The target is dephospho-CoA kinase from an unclassified Candidatus Omnitrophota bacterium.

Target sequence: MLSVGITGSFGTGKTAVAKLLARQGAKVLDADEIAHRLIAPRGTCYPTIVRQFGKGILTRGCIDRRKLARIVFADPRKLKQLEKIIHPAVGREVRAKLKGFAKNKRNRIVAVEVPLLFESGLNRLVDQVIVVKSSREVQWKRLTARSNMPKEEIAKRIQSQMPLQEKIKRADFVVDNSGDLNNTQKQVREIWDQLIKKYV

Starting minibinder sequence: DEEEEEEEFEKSLEAIRKMIHDLFEFMVKNDDDPDKGDKAKKMFEKVLKRLFDLLDEAEKKGNEKIADEVESVMWFFPLLFD

In silico complex, binder last:
């Protein structure tokens, strides 16, 4: 079994790349889905978060994400405290799931979608890294697809772009998701073929 | 000049934190408004716009500290909004 981390800046289309890998036969883990389960009443982060931030964050026995957000986004130290609870727990859960998949020889490739793969240190749990990039124009269109934002404002943002070069330098593969779906799919198929060759 | 730039970045980030706070205050209150979901989505998109702009400027200027802080907010902000 070979594990692959999928990362990239917000809005680059990591989920689309993950879905294309799944169509090739990969199992896919989503770190955001894992985080939501860890916060749920039966999740391992629930008692620690309630202890840290108080029972006032609960609605009907569940962590009310809106109440928690009010606390952690008001104070960057509290956001860091939440980070210190969730990131290691996501790492432990990802590690456990990867070990579970490794028991079944039919699981050749397992992908893990992680927004902050390098920053969280979760890149150390995977064998290979795919960085997904797109032009700032395309990133913005995806974020604002249902927005009434003026076109002049969009154009100003495209002009101030900087490349995602440090993450690209550390990646084993780069997917350019600036084009259409067929172009992205071709890149993913080529990566898949290379990943299968590395599977021993 | 670099000190003035850093203060501008931190002021921008603090303004965004206030916008995020106001959004979640709105979402916790006024549960009877039938348009609350649409209003919250518009506020969410506005915050994302500001975060994206600040991240872009921080990366352009090589301010790794501000860029890292913005990326952390960008992970948790959508996570807690849903």
């Amino acid at each position: 079994m070979l594990s692959v981390g999928i990362t990239g800046s917000f809005g680059t289309g990591k989920t689309a790349v993950a879905k294309l890998l799944a169509r090739q036969g990969a199992k896919v883990l989503d770190a955001d889905e894992i985080a939501h389960r860890l916060i749920a009443p039966r999740g391992t982060c629930y008692p620690t978060i309630v202890r840290q931030f108080g029972k006032g964050i609960l609605t009907r026995g569940c962590i009310d994400r809106r109440k928690l957000a009010r606390i952690v986004f008001a104070d960057p130290r509290k956001l860091k405290q939440l980070e210190k609870i969730i990131h290691p727990a996501v790492g432990r859960e990802v590690r456990a799931k990867l070990k579970g998949f490794a028991k079944n020889k039919r699981n050749r490739i397992v992908a893990v979608e992680v927004p902050l793969l390098f920053e969280s240190g979760l890149n150390r749990l995977v064998d290979q890294v795919i960085v997904v990039k797109s032009s700032r124009e395309v990133q913005w269109k995806r974020l604002t697809a249902r927005s009434n934002m003026p076109k002049e404002e969009i154009a100003k943002r495209i002009q101030s772009q900087m490349p995602l070069q440090e993450k690209i330098k550390r990646a084993d593969f780069v997917v350019d998701n600036s084009g259409d779906l067929n172009n992205t799919q071709k890149q993913v198929r080529e990566i898949w073929d290379q990943l299968i060759k590395k599977y021993v | 000049d670099e000190e003035e730039e850093e203060e501008e970045f931190e002021k921008s980030l603090e303004a965004i934190r206030k916008m995020i706070h106001d959004l979640f205050e709105f979402m916790v209150k006024n549960d009877d408004d039938p348009d609350k979901g649409d209003k919250a989505k518009k506020m969410f998109e506005k915050v994302l716009k500001r975060l994206f702009d600040l991240l872009d400027e921080a990366e352009k200027k090589g301010n790794e500290k501000i860029a890292d802080e913005v990326e952390s907010v960008m992970w948790f902000f959508p996570l807690l909004f849903d």

Every structure and outcome here is computed by a model, and however plausible, none has been verified by measurement.

We begin with F76I on the binder, which is predicted to make no real change from the baseline, the best design so far. F76, in the binder's third helix, lies against the target's F73, L79, L82, E83 and I86. Isoleucine keeps all of these except I86, so this largely greasy patch seems to accept a smaller hydrophobic side chain. We keep phenylalanine.

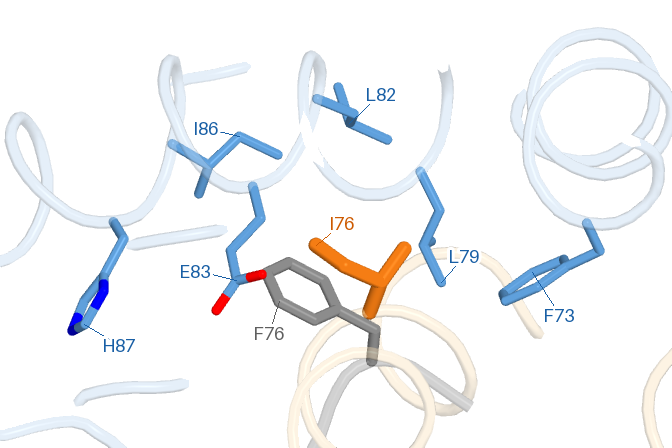
F76I beside the target's F73, L79, L82, E83, I86 and H87, with the old side chain gray, the new one orange and target residues blue. These views use one predicted model apiece and draw its polar contacts as dashes; the discussion ignores those that don't recur across predictions.

Following E25P and L80M, the binder is predicted to bind far more weakly. In the baseline, its E25 forms a salt bridge with the target's R70, and its L80 rests against the target's R65, A69 and F73. The candidate cannot be placed reliably, so we have no new contacts to read. Proline removes the charge and probably disrupts the first helix, but methionine may share the blame.

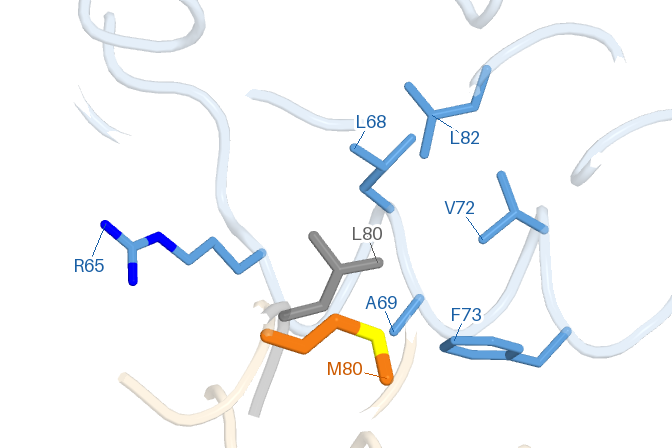
L80M, laid onto the earlier design's pose, near the target's R65, A69 and F73.

With F77Y and L79F on the binder, predicted binding is down against the baseline. The original F77 touches the target's F73, while the binder's L79 meets the target's D32, A35 and H36. One replacement adds a hydroxyl beside a hydrophobic contact, and the other adds bulk. The model finds no convincing arrangement for the complex, and we cannot separate their effects.

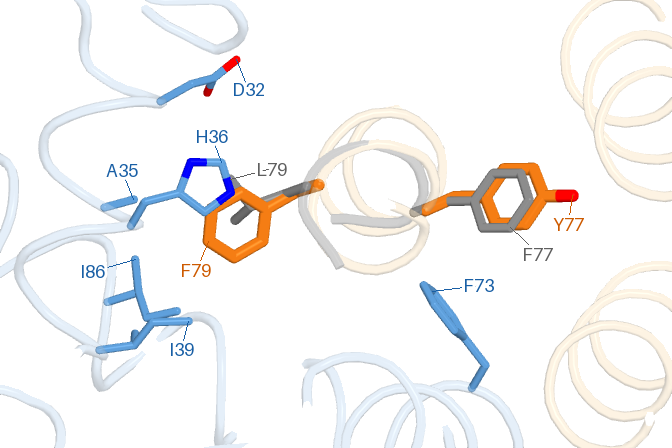
L79F and F77Y with the target's D32, A35, H36, I39, F73 and I86.

Against the target, W75Y with L80F makes for a worse binder in the prediction. The binder's W75 donates a hydrogen bond to the target's D32 and nestles against H87, P115 and L116. Tyrosine offers a smaller ring with its donor in a different place, while phenylalanine enlarges position 80. Either could spoil the fit, but the docking is again too uncertain to tell.

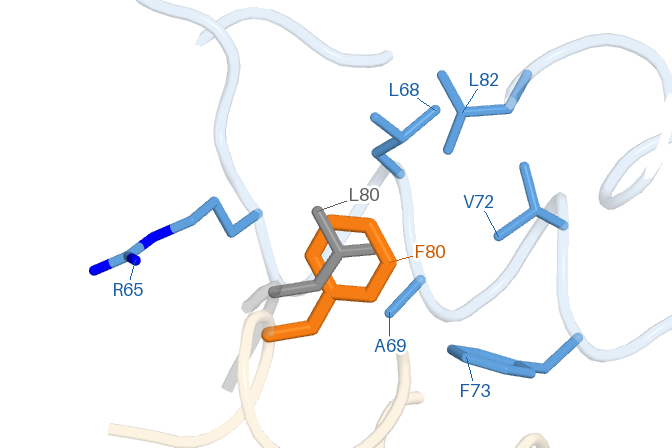
L80F near the target's R65, L68, A69, V72, F73 and L82.

Now take R17Y with L79W: predicted binding goes up. In the first helix, R17 reaches only the target's P76, whereas tyrosine also covers the target's F73 and L79. In the third helix, the new tryptophan keeps the target's A35 and H36, gives up D32 and extends to I39 and I86. It hydrogen-bonds to H36, and a backbone hydrogen bond to R65 appears.

Both rings plausibly bury more hydrophobic surface, though neither can take the credit alone. Tryptophan also has a ring NH, which the phenylalanine tried earlier lacks. Both replacements enter the baseline.

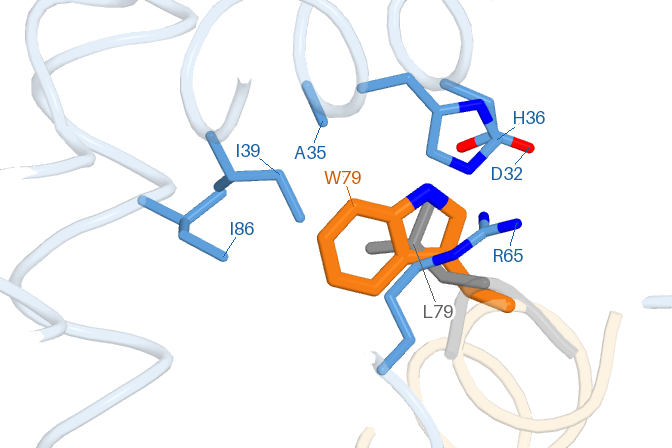
L79W among the target's D32, A35, H36, I39, R65 and I86.

Our next candidate, K42R with W75Q, is a predicted regression from that baseline. The binder's position 42 makes no lasting contact with either side chain. At its position 75, glutamine still touches the target's P115 and L116 but loses the hydrogen bond and contact with D32. That loss is the likelier cause, suggesting that this spot favors tryptophan's broad ring and well-placed donor.

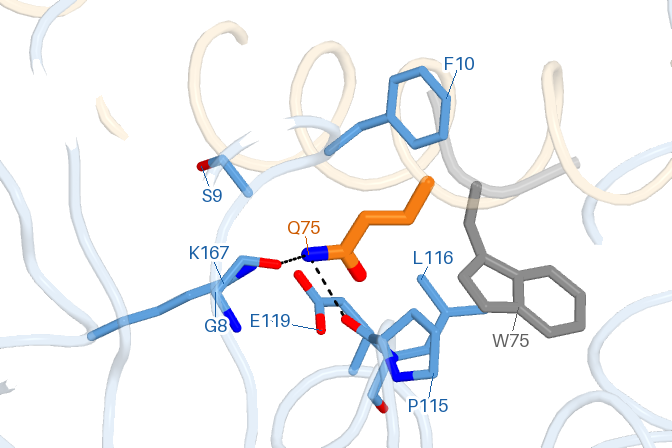
W75Q near the target's F10, P115, L116 and E119.

Following L80F on its own, the binder is expected to bind more weakly. Leucine sits against the target's R65 and A69, and phenylalanine adds L68, V72 and F73. Meanwhile, the binder's F24 loses the target's F73, and its V28 loses the target's K67. The larger ring may be crowding the first helix, so touching more of the target need not mean fitting it better.

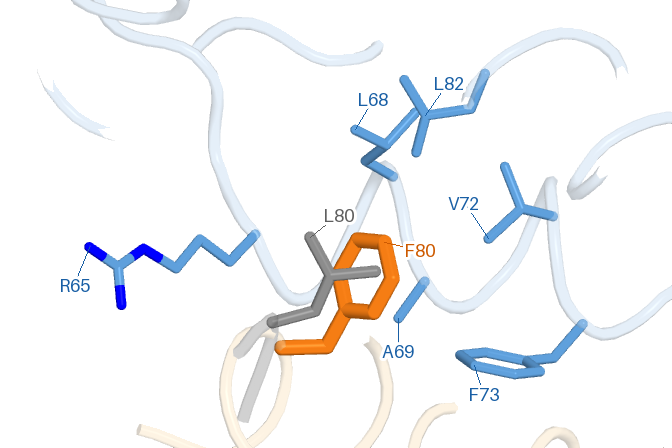
L80F against the target's R65, L68, A69, V72 and F73.

With L80Q on the binder, modelled binding is down against the baseline. Glutamine keeps the target's R65 and A69 and adds R66, but the first helix again gives ground: the binder's V28 loses the target's R66 and K67, and its Y17 loses the target's L79. With both an aromatic and a polar replacement falling short, leucine's compact, nonpolar shape appears to suit this spot.

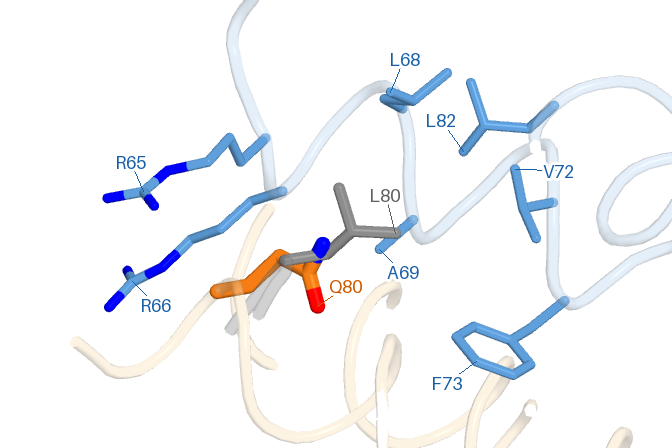
L80Q beside the target's R65, R66 and A69.

Against the target, K42R with L80F makes for a binder predicted to be worse. Arginine at 42 again finds no stable partner, and phenylalanine again spreads over the target's L68, V72 and F73. This time the binder's neighboring W79 lets go of the target's A35 and I86. The result agrees with L80F alone, and we stay with lysine and leucine.

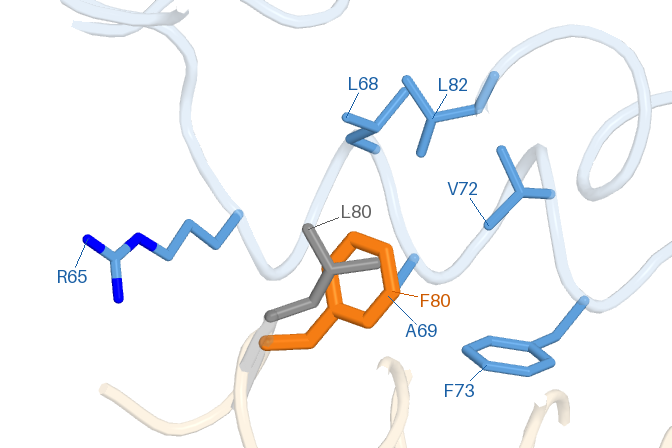
L80F with the target's R65, L68, A69, V72, F73 and L82.

Consider I20F with V28Y: predicted binding goes sharply down. Both positions are in the binder's first helix, where I20 touches the target's F73 and V28 lies along the target's R66, K67 and R70. Two aromatic rings may be too much for this face, but without a trustworthy model of the complex, that remains a guess.

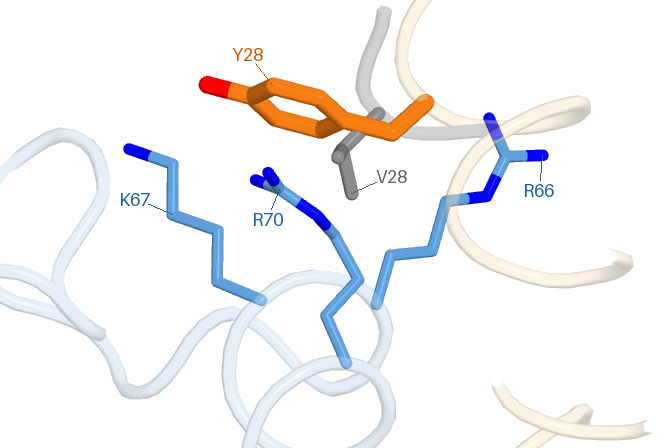
V28Y near the target's R66, K67 and R70.

The candidate D53Q shows no predicted change from the baseline. In this comparison, neither aspartate nor glutamine at this second-helix position holds a consistent contact with the target, which may be why removing the charge matters little. Aspartate stays.

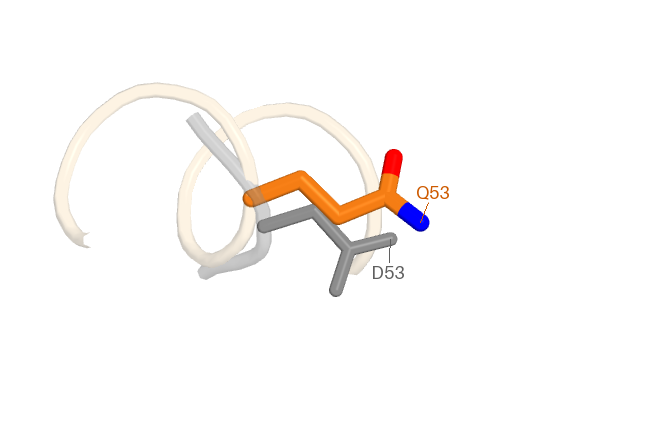
D53Q, with no target residue close enough to be drawn.

Following F52M and D82N, the binder is predicted to bind about as strongly as before. Its F52 lies against the target's R136, Q139, W140 and L143, while methionine only grazes R136 and Q161. At the binder's C terminus, asparagine preserves the backbone hydrogen bond to the target's R65. Losing the ring costs surprisingly little, perhaps because the binder's F76 gains the target's I86 and H87. Neither replacement is kept.

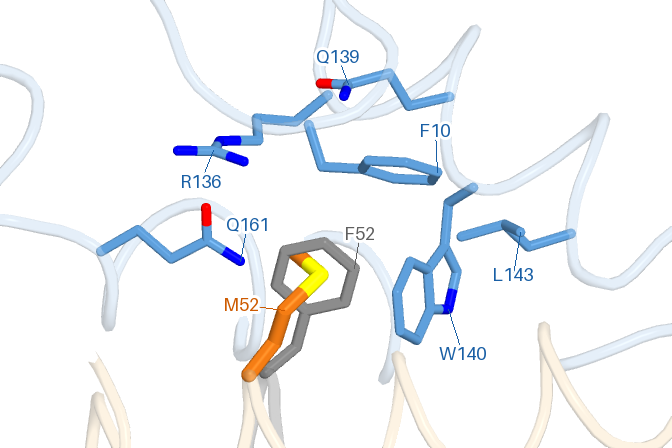
F52M near the target's R136, Q139, W140, L143 and Q161.

With P78S on the binder, predicted binding is far up on the baseline. Proline and serine both touch the target's F10. Elsewhere, the binder's F76 gains the target's H87 and its D68 gains E119, while its D56 and W79 lose contact with R136 and I86, respectively.

These exchanges hardly explain so large a gain. A reasonable inference concerns the backbone: proline cannot donate a helical hydrogen bond, and serine may let the third helix settle better around W75, F76 and W79. We carry P78S forward.

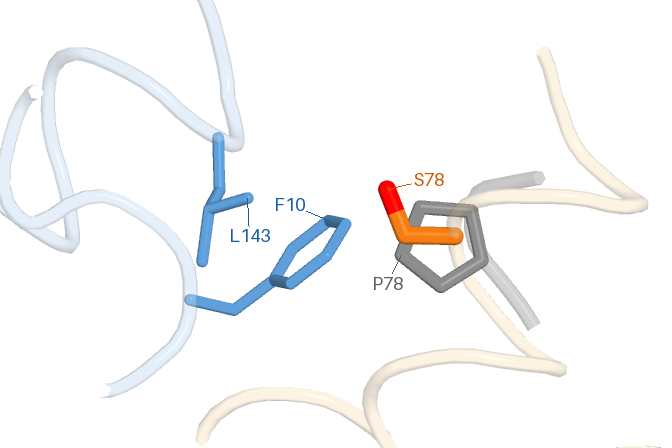
P78S beside the target's F10 and L143.

Against the target, E59Y with D82E makes for an essentially unchanged binder in the model. The binder's E59 rests against the target's P163 and L164, whereas tyrosine merely brushes these and their neighbors M162 and K167. Either acid at position 82 only skims the target's R65. Neither replacement finds a firm hold, and the baseline stands.

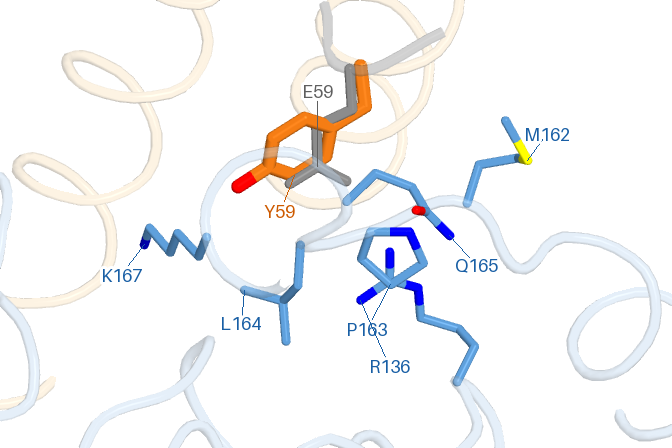
E59Y near the target's M162, P163, L164 and K167.

Turn to F24Y with D82N: predicted binding goes down a long way. Tyrosine meets the same target residues as phenylalanine, R66, A69, R70 and F73, and asparagine makes a backbone hydrogen bond to R65. The contacts therefore do not account for the drop. Since D82N was tolerated in an earlier pair, suspicion falls on F24Y, whose hydroxyl may be buried without a partner, but no candidate isolates it.

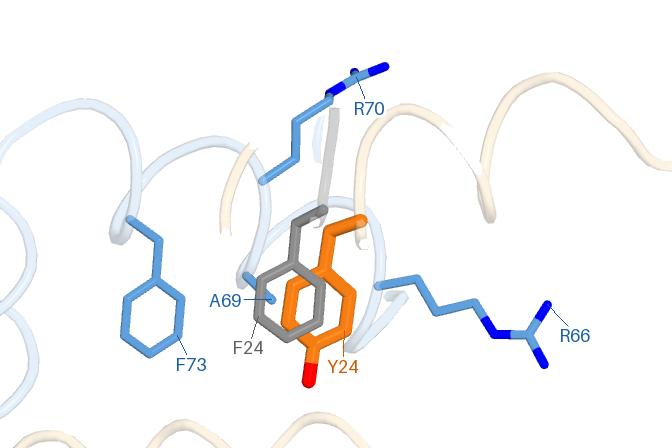
F24Y against the target's R66, A69, R70 and F73.

The candidate E25S with K46D is a predicted improvement on the baseline. Serine still touches the target's R70 but gives up the salt bridge, and position 46 has no persistent contact before or after. Along the binder's second helix, E45 gains a salt bridge to the target's R157 as D53 loses one, and K49 leaves the target's W140.

Turning lysine into aspartate may make this helix more welcome near the target's arginines, although the contacts do not settle which replacement helps. Both join the baseline, and the salt bridge to R70 appears dispensable.

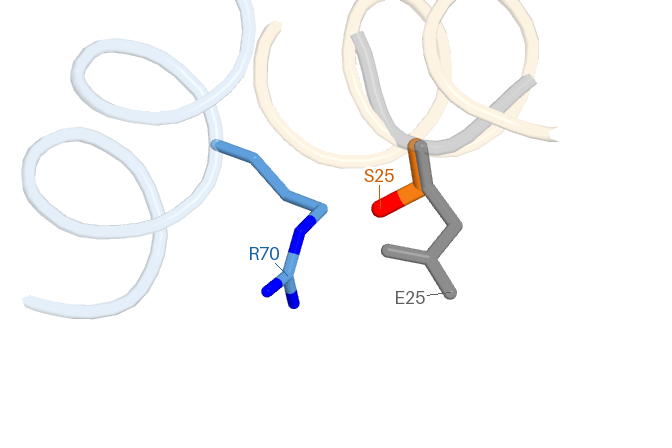
E25S beside the target's R70.

Following F44Y, the binder is expected to bind about as strongly as before. Its F44 makes only glancing contact with the target's L143. Tyrosine lies against L143 and T144 and hydrogen-bonds to the backbone of L143. The new bond may do no more than repay the cost of taking water away from the hydroxyl, so we keep phenylalanine.

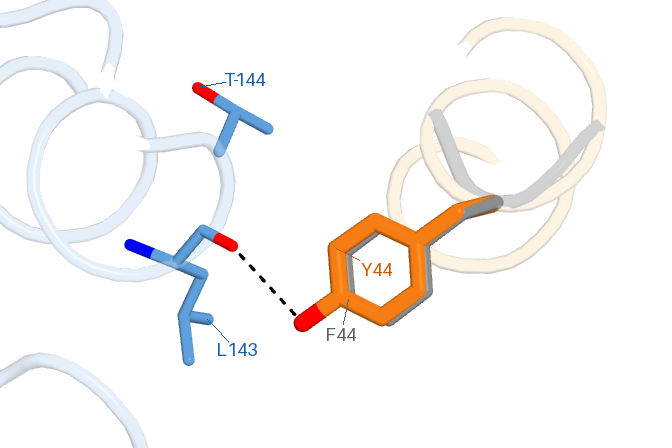
F44Y with the target's L143 and T144.

With V73L and D82S on the binder, predicted binding is down against the baseline. Its V73 only brushes the target's F73 and L79, while leucine presses against F73. Serine retains the backbone hydrogen bond to the target's R65 but removes a negative charge nearby, and the binder's E45 loses its salt bridge with the target's R146. Crowding or weaker electrostatic attraction could be responsible, and neither replacement is kept.

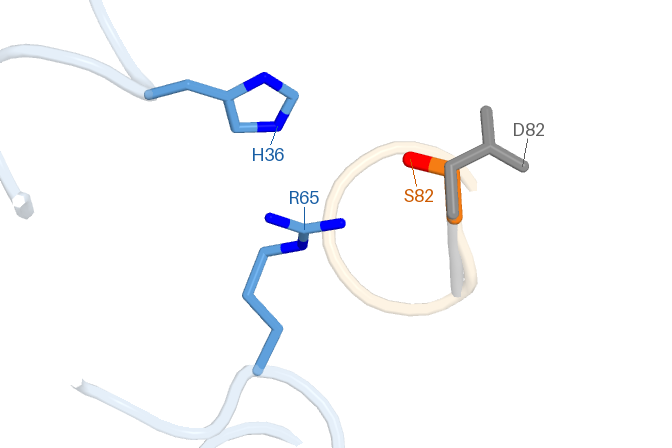
D82S near the target's H36 and R65.

The best design overall carries R17Y, E25S, K46D, P78S and L79W. It has a confidently modelled interface and is predicted to bind far better than the starting design.

Final sequence: DEEEEEEEFEKSLEAIYKMIHDLFSFMVKNDDDPDKGDKAKKMFEDVLKRLFDLLDEAEKKGNEKIADEVESVMWFFSWLFD

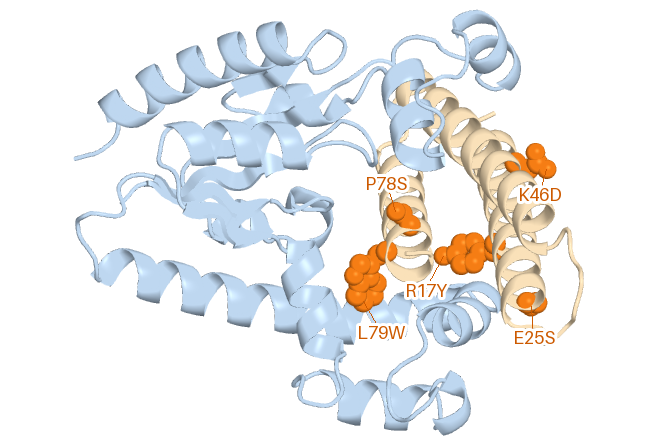
The final complex, with the target pale blue, the binder pale orange and side chains that differ from the start shown as orange spheres.

So what does this target want? The predictions favor a third helix with tryptophan at 75, bonding to the target's D32 and covering P115 and L116, and tryptophan at 79, against the target's A35, H36 and I39. The binder's position 76 suits a hydrophobic side chain, either phenylalanine or isoleucine, and position 80 favors leucine. Serine in place of proline at 78 gives the clearest predicted gain from a single replacement.

On the binder's first helix, the predictions favor Y17, I20 and F24 around the target's F73, with the small V28 beside the target's R66 and K67. On its second helix, acidic E45 and D56 meet the target's R146, R157 and R136, while F52 covers W140 and L143 but appears replaceable. Y17, W79, S25 and D46 all arrived in pairs, so their individual worth is uncertain.

The predictions argue against phenylalanine or glutamine at the binder's position 80. More tentatively, because these came in pairs, they argue against replacing W75, putting proline in the first helix, or enlarging I20, F24 or V28. Here, an added contact or hydrogen bond does not by itself promise better predicted binding.